User: Here is the target, an ACT domain-containing protein from an unclassified Phenylobacterium: MADGVLPPAGPARRTFLIEAHPRGDAVLRVLGPFAVQGADIVTIESEQTPARTSIRIEAAGLDAGVAQQLARRLRALPVVIGVGLGWRALA

And here is the starting binder, a nanobody: DVQLVESGGGLVHPGGSLRLSCAASGRTSSLLTMGWFRQAPGKDREFVAAIILITGNAYYADSVQGRFTISRDNDKNSVYLQMNSLKPEDTAVYYCAARRAGRISLLPEDYDYWGRGTQVTVSS

Computed backbone of the complex, before any changes:
Amino acid sequence: MADGVLPPAGPARRTFLIEAHPRGDAVLRVLGPFAVQGADIVTIESEQTPARTSIRIEAAGLDAGVAQQLARRLRALPVVIGVGLGWRALA
Amino acid sequence: DVQLVESGGGLVHPGGSLRLSCAASGRTSSLLTMGWFRQAPGKDREFVAAIILITGNAYYADSVQGRFTISRDNDKNSVYLQMNSLKPEDTAVYYCAARRAGRISLLPEDYDYWGRGTQVTVSS
């Protein structure tokens, strides 16, 4: 099975890269849609600067359609500047 | 102290493909993330795709997911952007960018080094 780049065999993980305005409640607001979806959050990282809050969330068990819908809901949040999706490849 | 050189741009019809390359030279051992931004006339630079060099984890803008694939060749200090199913909206100058941090950022100001850019034009 080869299409150039294949996901690792283990449980699928999707990474959400979220840039948000630097509000004190940005992380909480971003987590809401994940909770509503019932997403299996594996890791959360955030870093706040005066210019923005950067949040990385890895979630397991999301198929591609659900992940895209979740990203769209995140982009609709007023606090969110942008959202990127990714996946890990074995090195 | 790091130079990034893009190649592979050109003119292509809608639905076509192009492969962009970015070769890094100089003090490349400090680079942890490389990627691509693009800028259409009258617009800001926007994130396209990036890859964390040591892990191979790749991240894409929504507008290109499923059509573009970023890859790396660490032995050649190079990254590539395979662009398939090209649309007129993909027309832009594509810039290679690199950073010393091992985290992807959507924001151009987080990238330490930039190439000169390569033009991609998708037109009938």

Where is the site?

Expert: It lies mostly on the target's strands, including R14, T15, L17, E19, E45, E47, R52, S54, R56 and I81 through A89, and runs on to L90 and A91. Numbering is sequential along each chain, with no antibody scheme. All structures and binding changes here are computed, not measured. Each variant is compared with the baseline, the best design so far.

User: The starting binder has no reliable pose, so no contacts to go on. How would a version with T55->D/R99->D/L106->I compare?

Expert: Its predicted affinity is higher, and it becomes the baseline. In CDR3, I106 packs against the target's L17, G82, V83 and G84. In CDR2, D55 grazes target A91, while CDR3's D99 makes no lasting contact. A hydrophobic side chain plausibly suits that patch, though no single edit can take the credit.

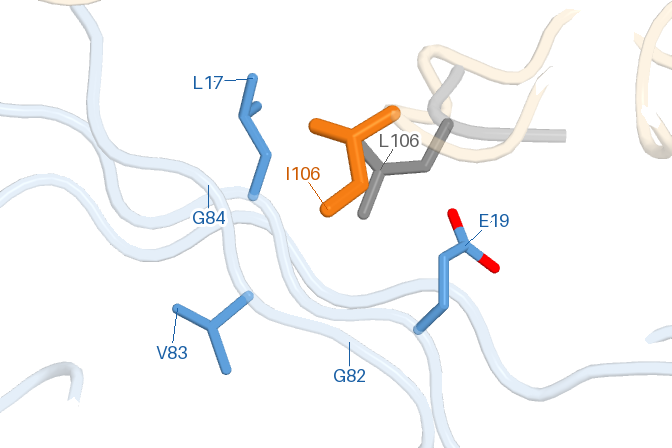
L106->I beside target L17, E19 and G82 to G84, with old side chains gray, new ones orange and target residues blue. Throughout, dashed lines are the polar contacts of just the one model drawn; the text counts only contacts that most of the models share.

User: D55 grazes target A91, and its neighbour G56 grazes target A89 and A91. What does D55->F/G56->T do to affinity?

Expert: It reduces predicted affinity, and no reliable pose remains. Threonine may restrict a loop shape that glycine allows, or phenylalanine may be poorly accommodated.

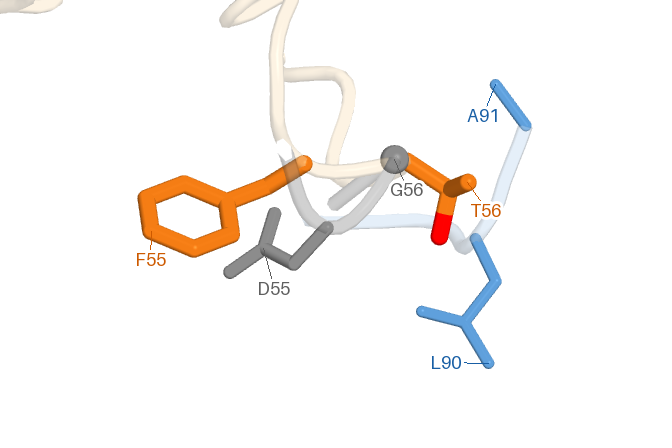
D55->F/G56->T near target L90 and A91.

User: In CDR2, N57 rests on target L90 and hydrogen-bonds to the A91 backbone. In CDR3, E109 brushes target R52. Is binding better after N57->P/E109->P?

Expert: Not better; it is predicted to be about unchanged, so the baseline stays. P57 packs against target R88 instead, and P109 has no lasting contact. The new packing may offset the lost hydrogen bond.

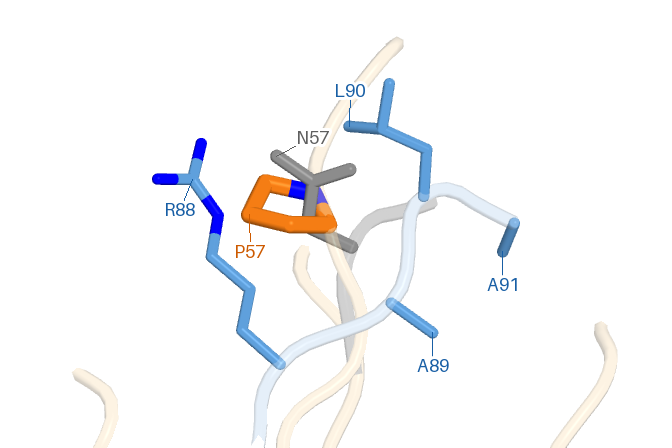
N57->P near target R88 to A91.

User: CDR3's S105 packs against and hydrogen-bonds to target E19, and E109 brushes target R52. Does S105->K/E109->Q leave binding better or worse?

Expert: Much better in the prediction, and this is the new baseline. K105 has no lasting contact, while Q109 brushes target R52 and I81. Elsewhere, binder Y59 gains hydrogen bonds to the backbone of target T15, G84 and G86. Some packing goes: binder F47 on target L17, Y59 on target R56, and I106 on target G82. Making CDR3 more positive near the acidic target E19 may help the binder settle differently.

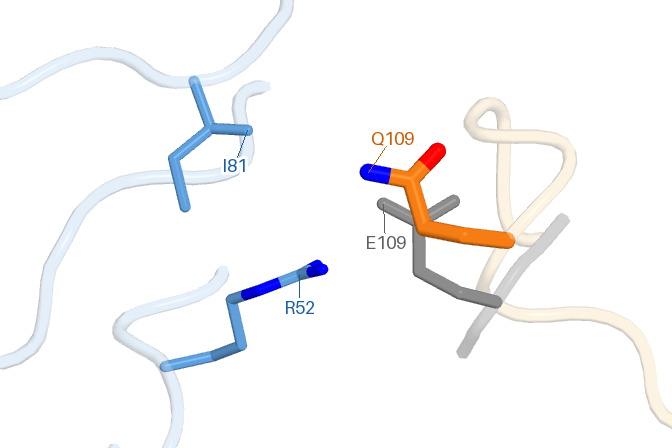
E109->Q near target R52 and I81.

User: Binder A58 pairs backbones with target A89. R103, in CDR3, forms salt bridges with target E19 and E47 and a hydrogen bond with S54. I106 covers target L17, V83 and G84. Which way does A58->T/R103->I/I106->Q shift affinity?

Expert: Sharply downward in the model, with no dependable pose. Isoleucine cannot replace arginine's salt bridges, and glutamine puts a polar group on a greasy patch. Either could be responsible, as could T58.

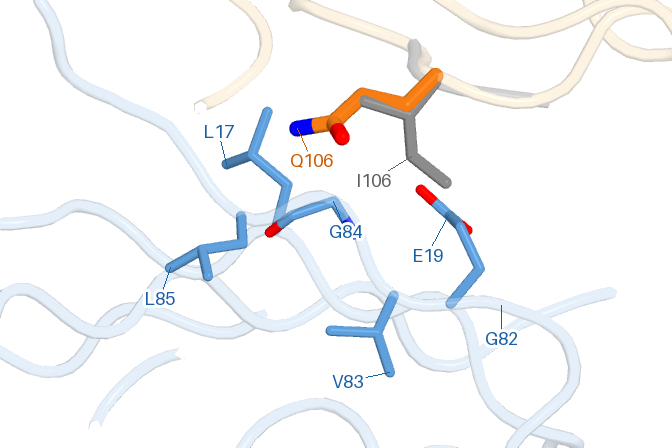
I106->Q laid onto the baseline's pose, near target L17, E19 and G82 to L85.

User: Next to I106 on that patch, binder L107 packs against target E19 and I81. Is I106->L/L107->Y a gain, a loss or neutral?

Expert: A large predicted loss, and the pose becomes uncertain. Leucine branches differently from isoleucine and tyrosine is bulkier than leucine, so shape may matter here as well as hydrophobicity.

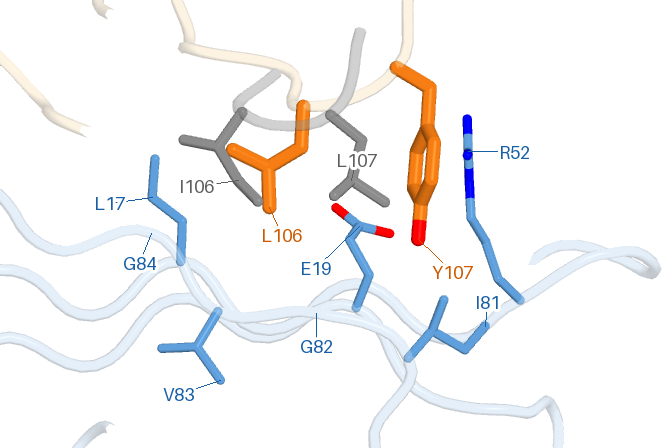
I106->L/L107->Y near target L17, E19, R52 and I81 to G84.

User: CDR3's D110 forms a salt bridge with target R52 but also lies near the like-charged E19. With L107 on target E19 and I81, how would L107->H/D110->Q compare?

Expert: Predicted affinity is much lower, with no reliable placement. Removing the charge should ease repulsion from target E19, but it forfeits the salt bridge, and histidine is a more polar packing partner than leucine.

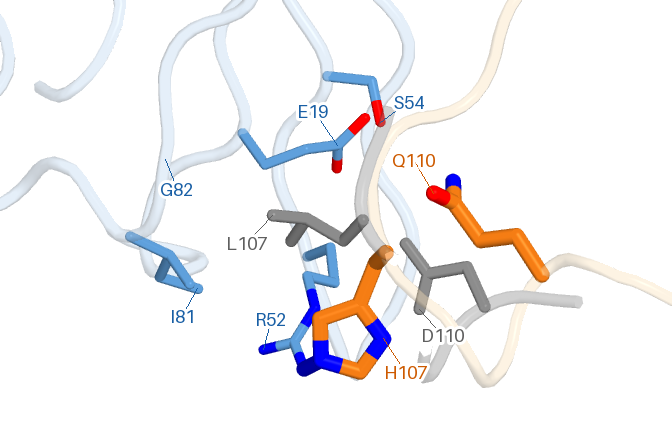
L107->H/D110->Q near target E19, R52, S54, I81 and G82.

User: What does G56->Y/D110->N do, given G56's light contact with target A89 and A91, and D110's bridge to target R52?

Expert: It greatly reduces predicted affinity and leaves no convincing pose. Asparagine keeps roughly aspartate's shape, which suggests that the charge matters, although replacing the flexible glycine could also account for the loss.

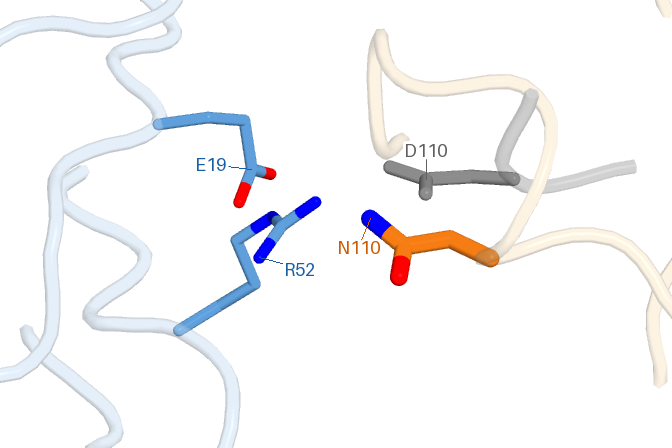
D110->N near target E19 and R52.

User: CDR2's Y59 hydrogen-bonds to the backbone of target T15, G84 and G86, and packs against T15, L17, G86, W87 and R88. D110 pairs with target R52. Is binding better after Y59->W/D110->S?

Expert: No, it is predicted to be far worse, and the binder cannot be placed reliably. Tryptophan is aromatic but larger and lacks the hydroxyl, so it probably cannot reproduce tyrosine's fit. Serine also gives up the salt bridge.

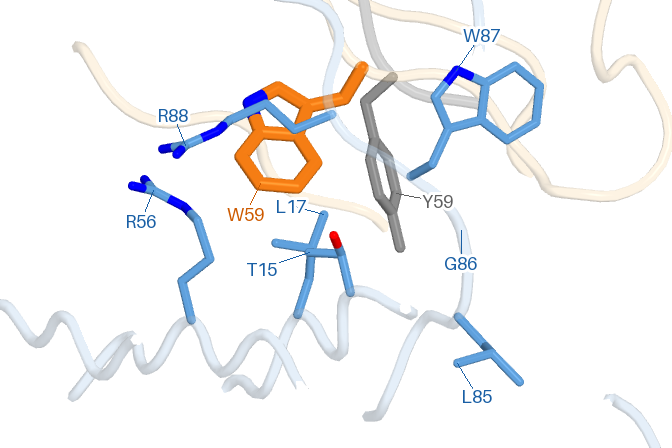
Y59->W near target T15, L17, R56 and L85 to R88.

User: Y59 and I106 both touch target L17 and G84. Does Y59->L/I106->L leave binding better or worse?

Expert: Far worse by prediction, though a pose survives. L59 packs against target T15, L17 and G84 to G86, and L106 against target L17, E19, V83 and G84. However, position 59 loses its hydrogen bonds, binder N57 lets go of target L90 and A91, and A58 no longer pairs with target A89. Tyrosine may hold this stretch of CDR2 in place in a way that packing alone cannot.

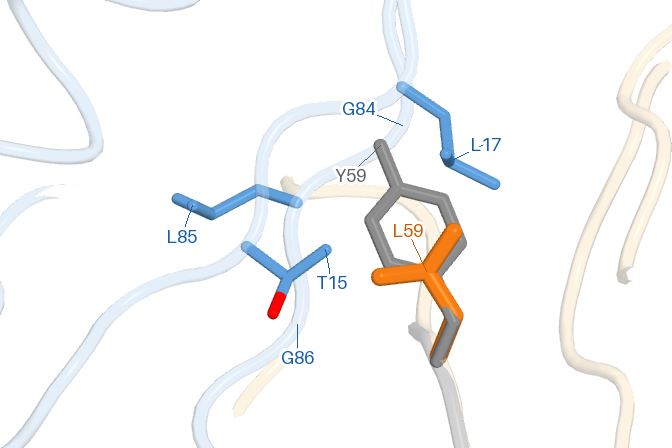
Y59->L near target T15, L17 and G84 to G86, with the old binder laid onto the new pose.

User: Starting again from Y59's backbone hydrogen bonds and D110's bridge to target R52, which way does Y59->V/D110->Y shift affinity?

Expert: Steeply downward in the prediction, without a trustworthy pose. Valine is short and has no side-chain hydrogen bonding, while tyrosine at 110 is bulky and uncharged. Both contacts probably suffer.

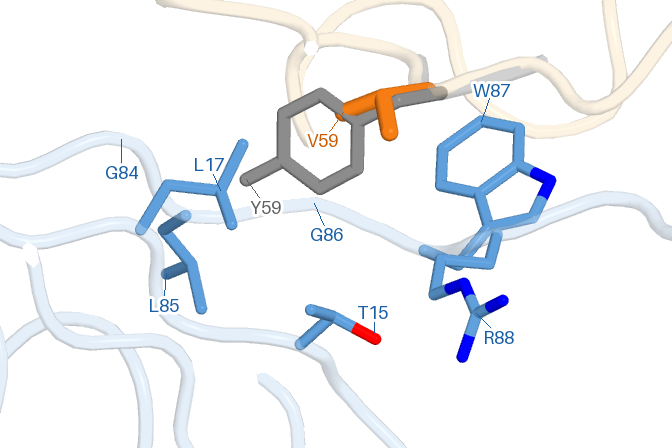
Y59->V laid onto the baseline's pose, near target T15, L17 and G84 to R88.

User: D55 only brushes target A91, and A58 binds target A89 through its backbone. Gain, loss or neutral for D55->L/A58->G?

Expert: A large computed loss. L55 still brushes target A91 and G58 keeps the backbone bond, so the contacts do not explain it. Glycine might loosen the strand, or aspartate might support the loop's shape.

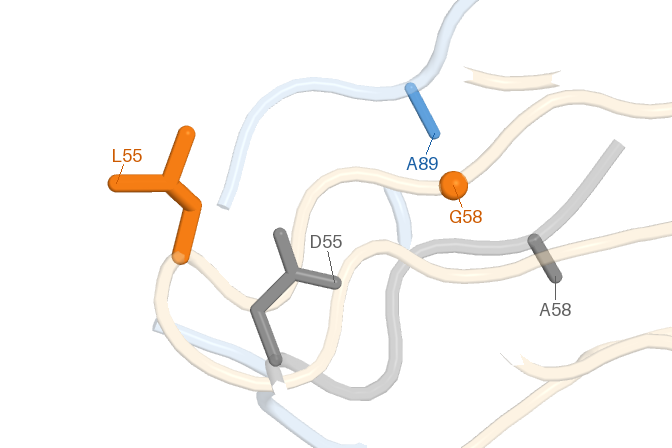
D55->L/A58->G near target A89.

User: Y59 binds the target's backbone, and R103 pairs with target E19 and E47. How would Y59->K/R103->Y compare?

Expert: Modelled affinity is much lower, and there is no credible pose. Lysine at 59 lacks the ring and brings positive charge near target R88, while tyrosine at 103 cannot form salt bridges. Both changes plausibly hurt.

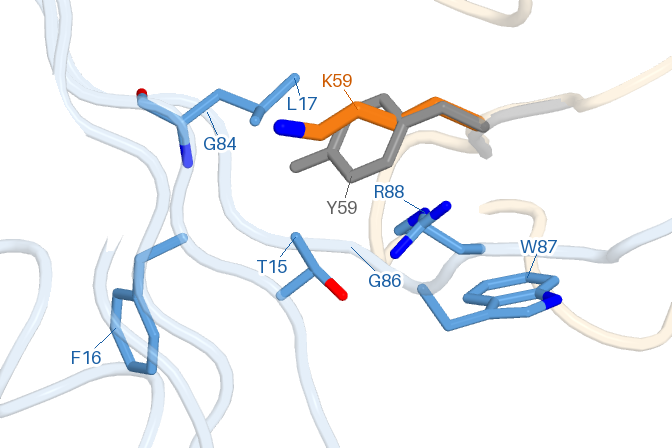
Y59->K laid onto the baseline's pose, near target T15 to L17, G84 and G86 to R88.

User: D99 has no lasting target contact, and I106 sits on target L17, V83 and G84. What does D99->R/I106->F do to affinity?

Expert: It raises predicted affinity, giving a new baseline. R99, the starting residue restored, makes no lasting contact either. F106 keeps isoleucine's partners and adds target E19 and G82. Binder R103 moves its salt bridging to target E45, packs against E47 and hydrogen-bonds to the S54 backbone, while binder I104 leaves target L17. A flat ring probably covers this glycine-rich surface well, though R99 could contribute indirectly.

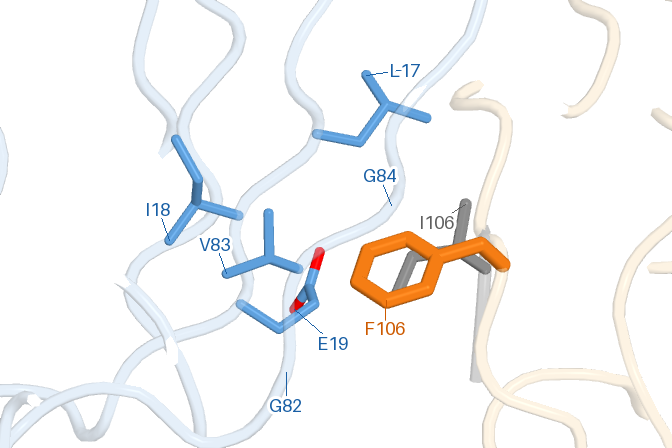
I106->F near target L17 to E19 and G82 to G84.

User: F106 now spans that patch, Y59 binds the target's backbone, and G56 grazes target A89 and A91. Is binding better after G56->T/Y59->R/F106->Y?

Expert: No, the prediction is far worse, with no reliable pose. Arginine at 59 would sit near the target's R56 and R88 and is unlikely to reproduce tyrosine's bonds. The other two edits may add to the loss.

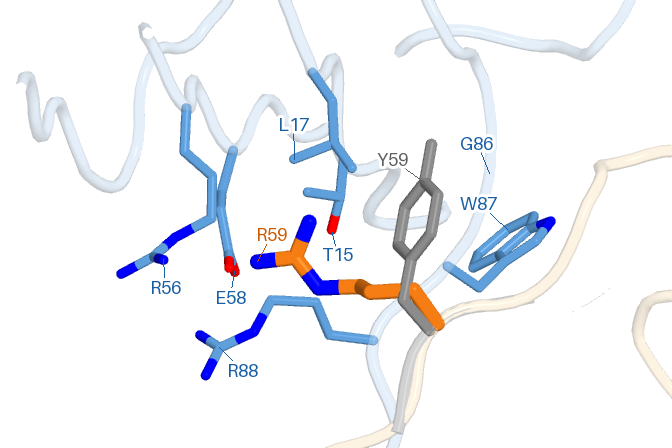
Y59->R laid onto the baseline's pose, near target T15, L17, R56, E58 and G86 to R88.

User: With D55 brushing target A91 and F106 on target L17, E19 and G82 to G84, does D55->T/F106->Y leave binding better or worse?

Expert: Worse, as predicted. T55 still brushes target A91. Y106 keeps target L17, V83 and G84 but loses E19 and G82. The hydroxyl may shift the ring, although losing D55 could also matter.

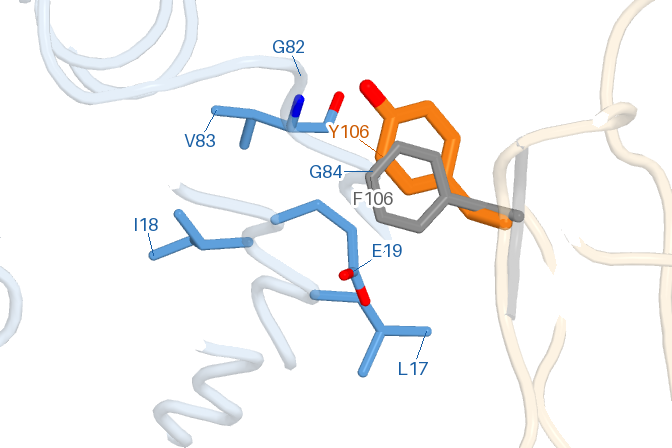
F106->Y near target L17 to E19 and G82 to G84.

User: R103 bridges to target E45 and touches E47 and S54, though it lies near the like-charged target R56. Y59 retains its backbone bonds. Which way does Y59->S/R103->F shift affinity?

Expert: Far downward in the model. F103 packs against target E45, S46, E47, S54 and R56, with no salt bridge. S59 hydrogen-bonds to target R56 instead of tyrosine's partners. Binder N57 trades target L90 and A91 for a hydrogen bond to R88, and A58 loses target A89. CDR2 slips much as it does with L59, suggesting that a hydroxyl without tyrosine's ring and reach is insufficient.

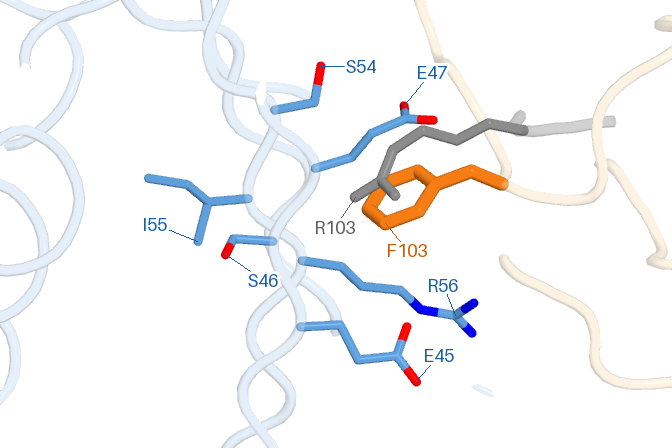
R103->F near target E45 to E47 and S54 to R56.

User: D55 brushes target A91, F106 covers the patch around target L17, and D110 pairs with target R52. Gain, loss or neutral for D55->R/F106->E/D110->P?

Expert: A large predicted loss, with no dependable placement. Glutamate puts negative charge on a hydrophobic patch beside target E19, proline removes a salt bridge, and position 55 reverses its charge. Any of these could contribute.

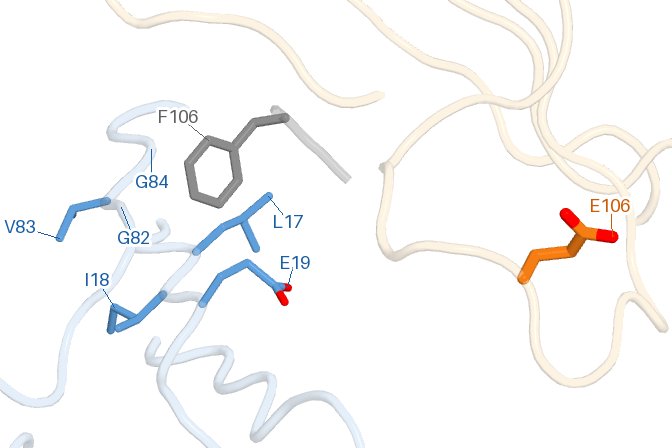
F106->E laid onto the baseline's pose, near target L17 to E19 and G82 to G84.

User: N57 holds target L90 and A91, and D110 lies between target R52 and E19. How would N57->K/D110->K compare?

Expert: Predicted affinity is much lower, and the pose is uncertain. K110 might attract target E19, but it would repel R52. Since the variant with proline at 57 holds up, and every variant lacking D110 fares badly, position 110 is the likelier cause.

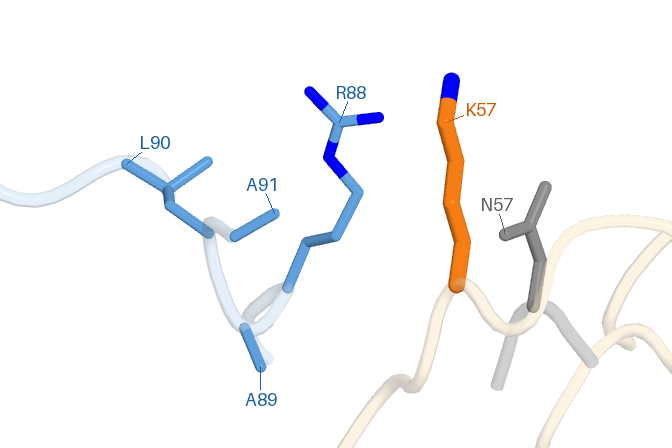
N57->K near target R88 to A91.

User: Which design is best overall?

Expert: It is the baseline reached with D99->R/I106->F, which differs from the start by T55->D/S105->K/L106->F/E109->Q. It has a confidently modelled interface and far better predicted binding than the start.

Its sequence is: DVQLVESGGGLVHPGGSLRLSCAASGRTSSLLTMGWFRQAPGKDREFVAAIILIDGNAYYADSVQGRFTISRDNDKNSVYLQMNSLKPEDTAVYYCAARRAGRIKFLPQDYDYWGRGTQVTVSS

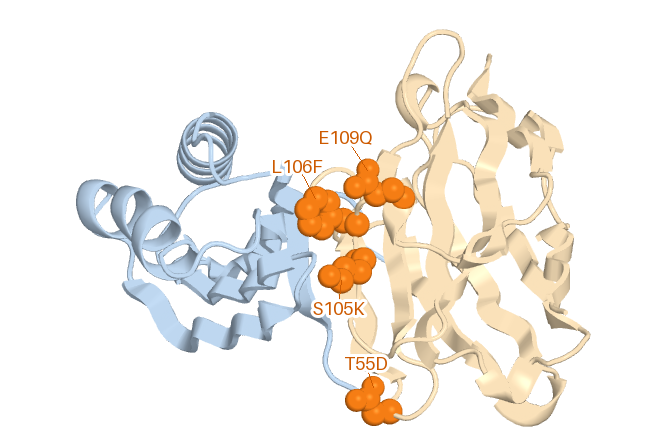
The whole final complex, with the target pale blue, the binder pale orange and side chains that differ from the start as orange spheres.

User: What does this target want from a binder?

Expert: The predictions favor two gripping regions. In the first, binder Y59 supplies both a ring and hydrogen bonds to the target's backbone. Around it, binder N57, A58, Y60 and D62 bond to the backbone of target A91, A89, W87 and L85 respectively. Framework D62 also forms a salt bridge with target R14, and Q65 packs against target W87.

In CDR3, they favor a hydrophobic side chain at 106, with phenylalanine in the best design, and leucine at 107. Matched charges surround these: binder R103 with target E45, D110 with target R52, and K105, which in the final model forms a salt bridge with target E19.

The predictions disfavor replacing Y59, removing the charge at 103 or 110, or putting polar side chains at 106 or 107. Variants that change binder D55, G56 or A58 also fare worse, whereas 57 and 109 look more tolerant. Every variant combines edits, so each of these preferences is an inference.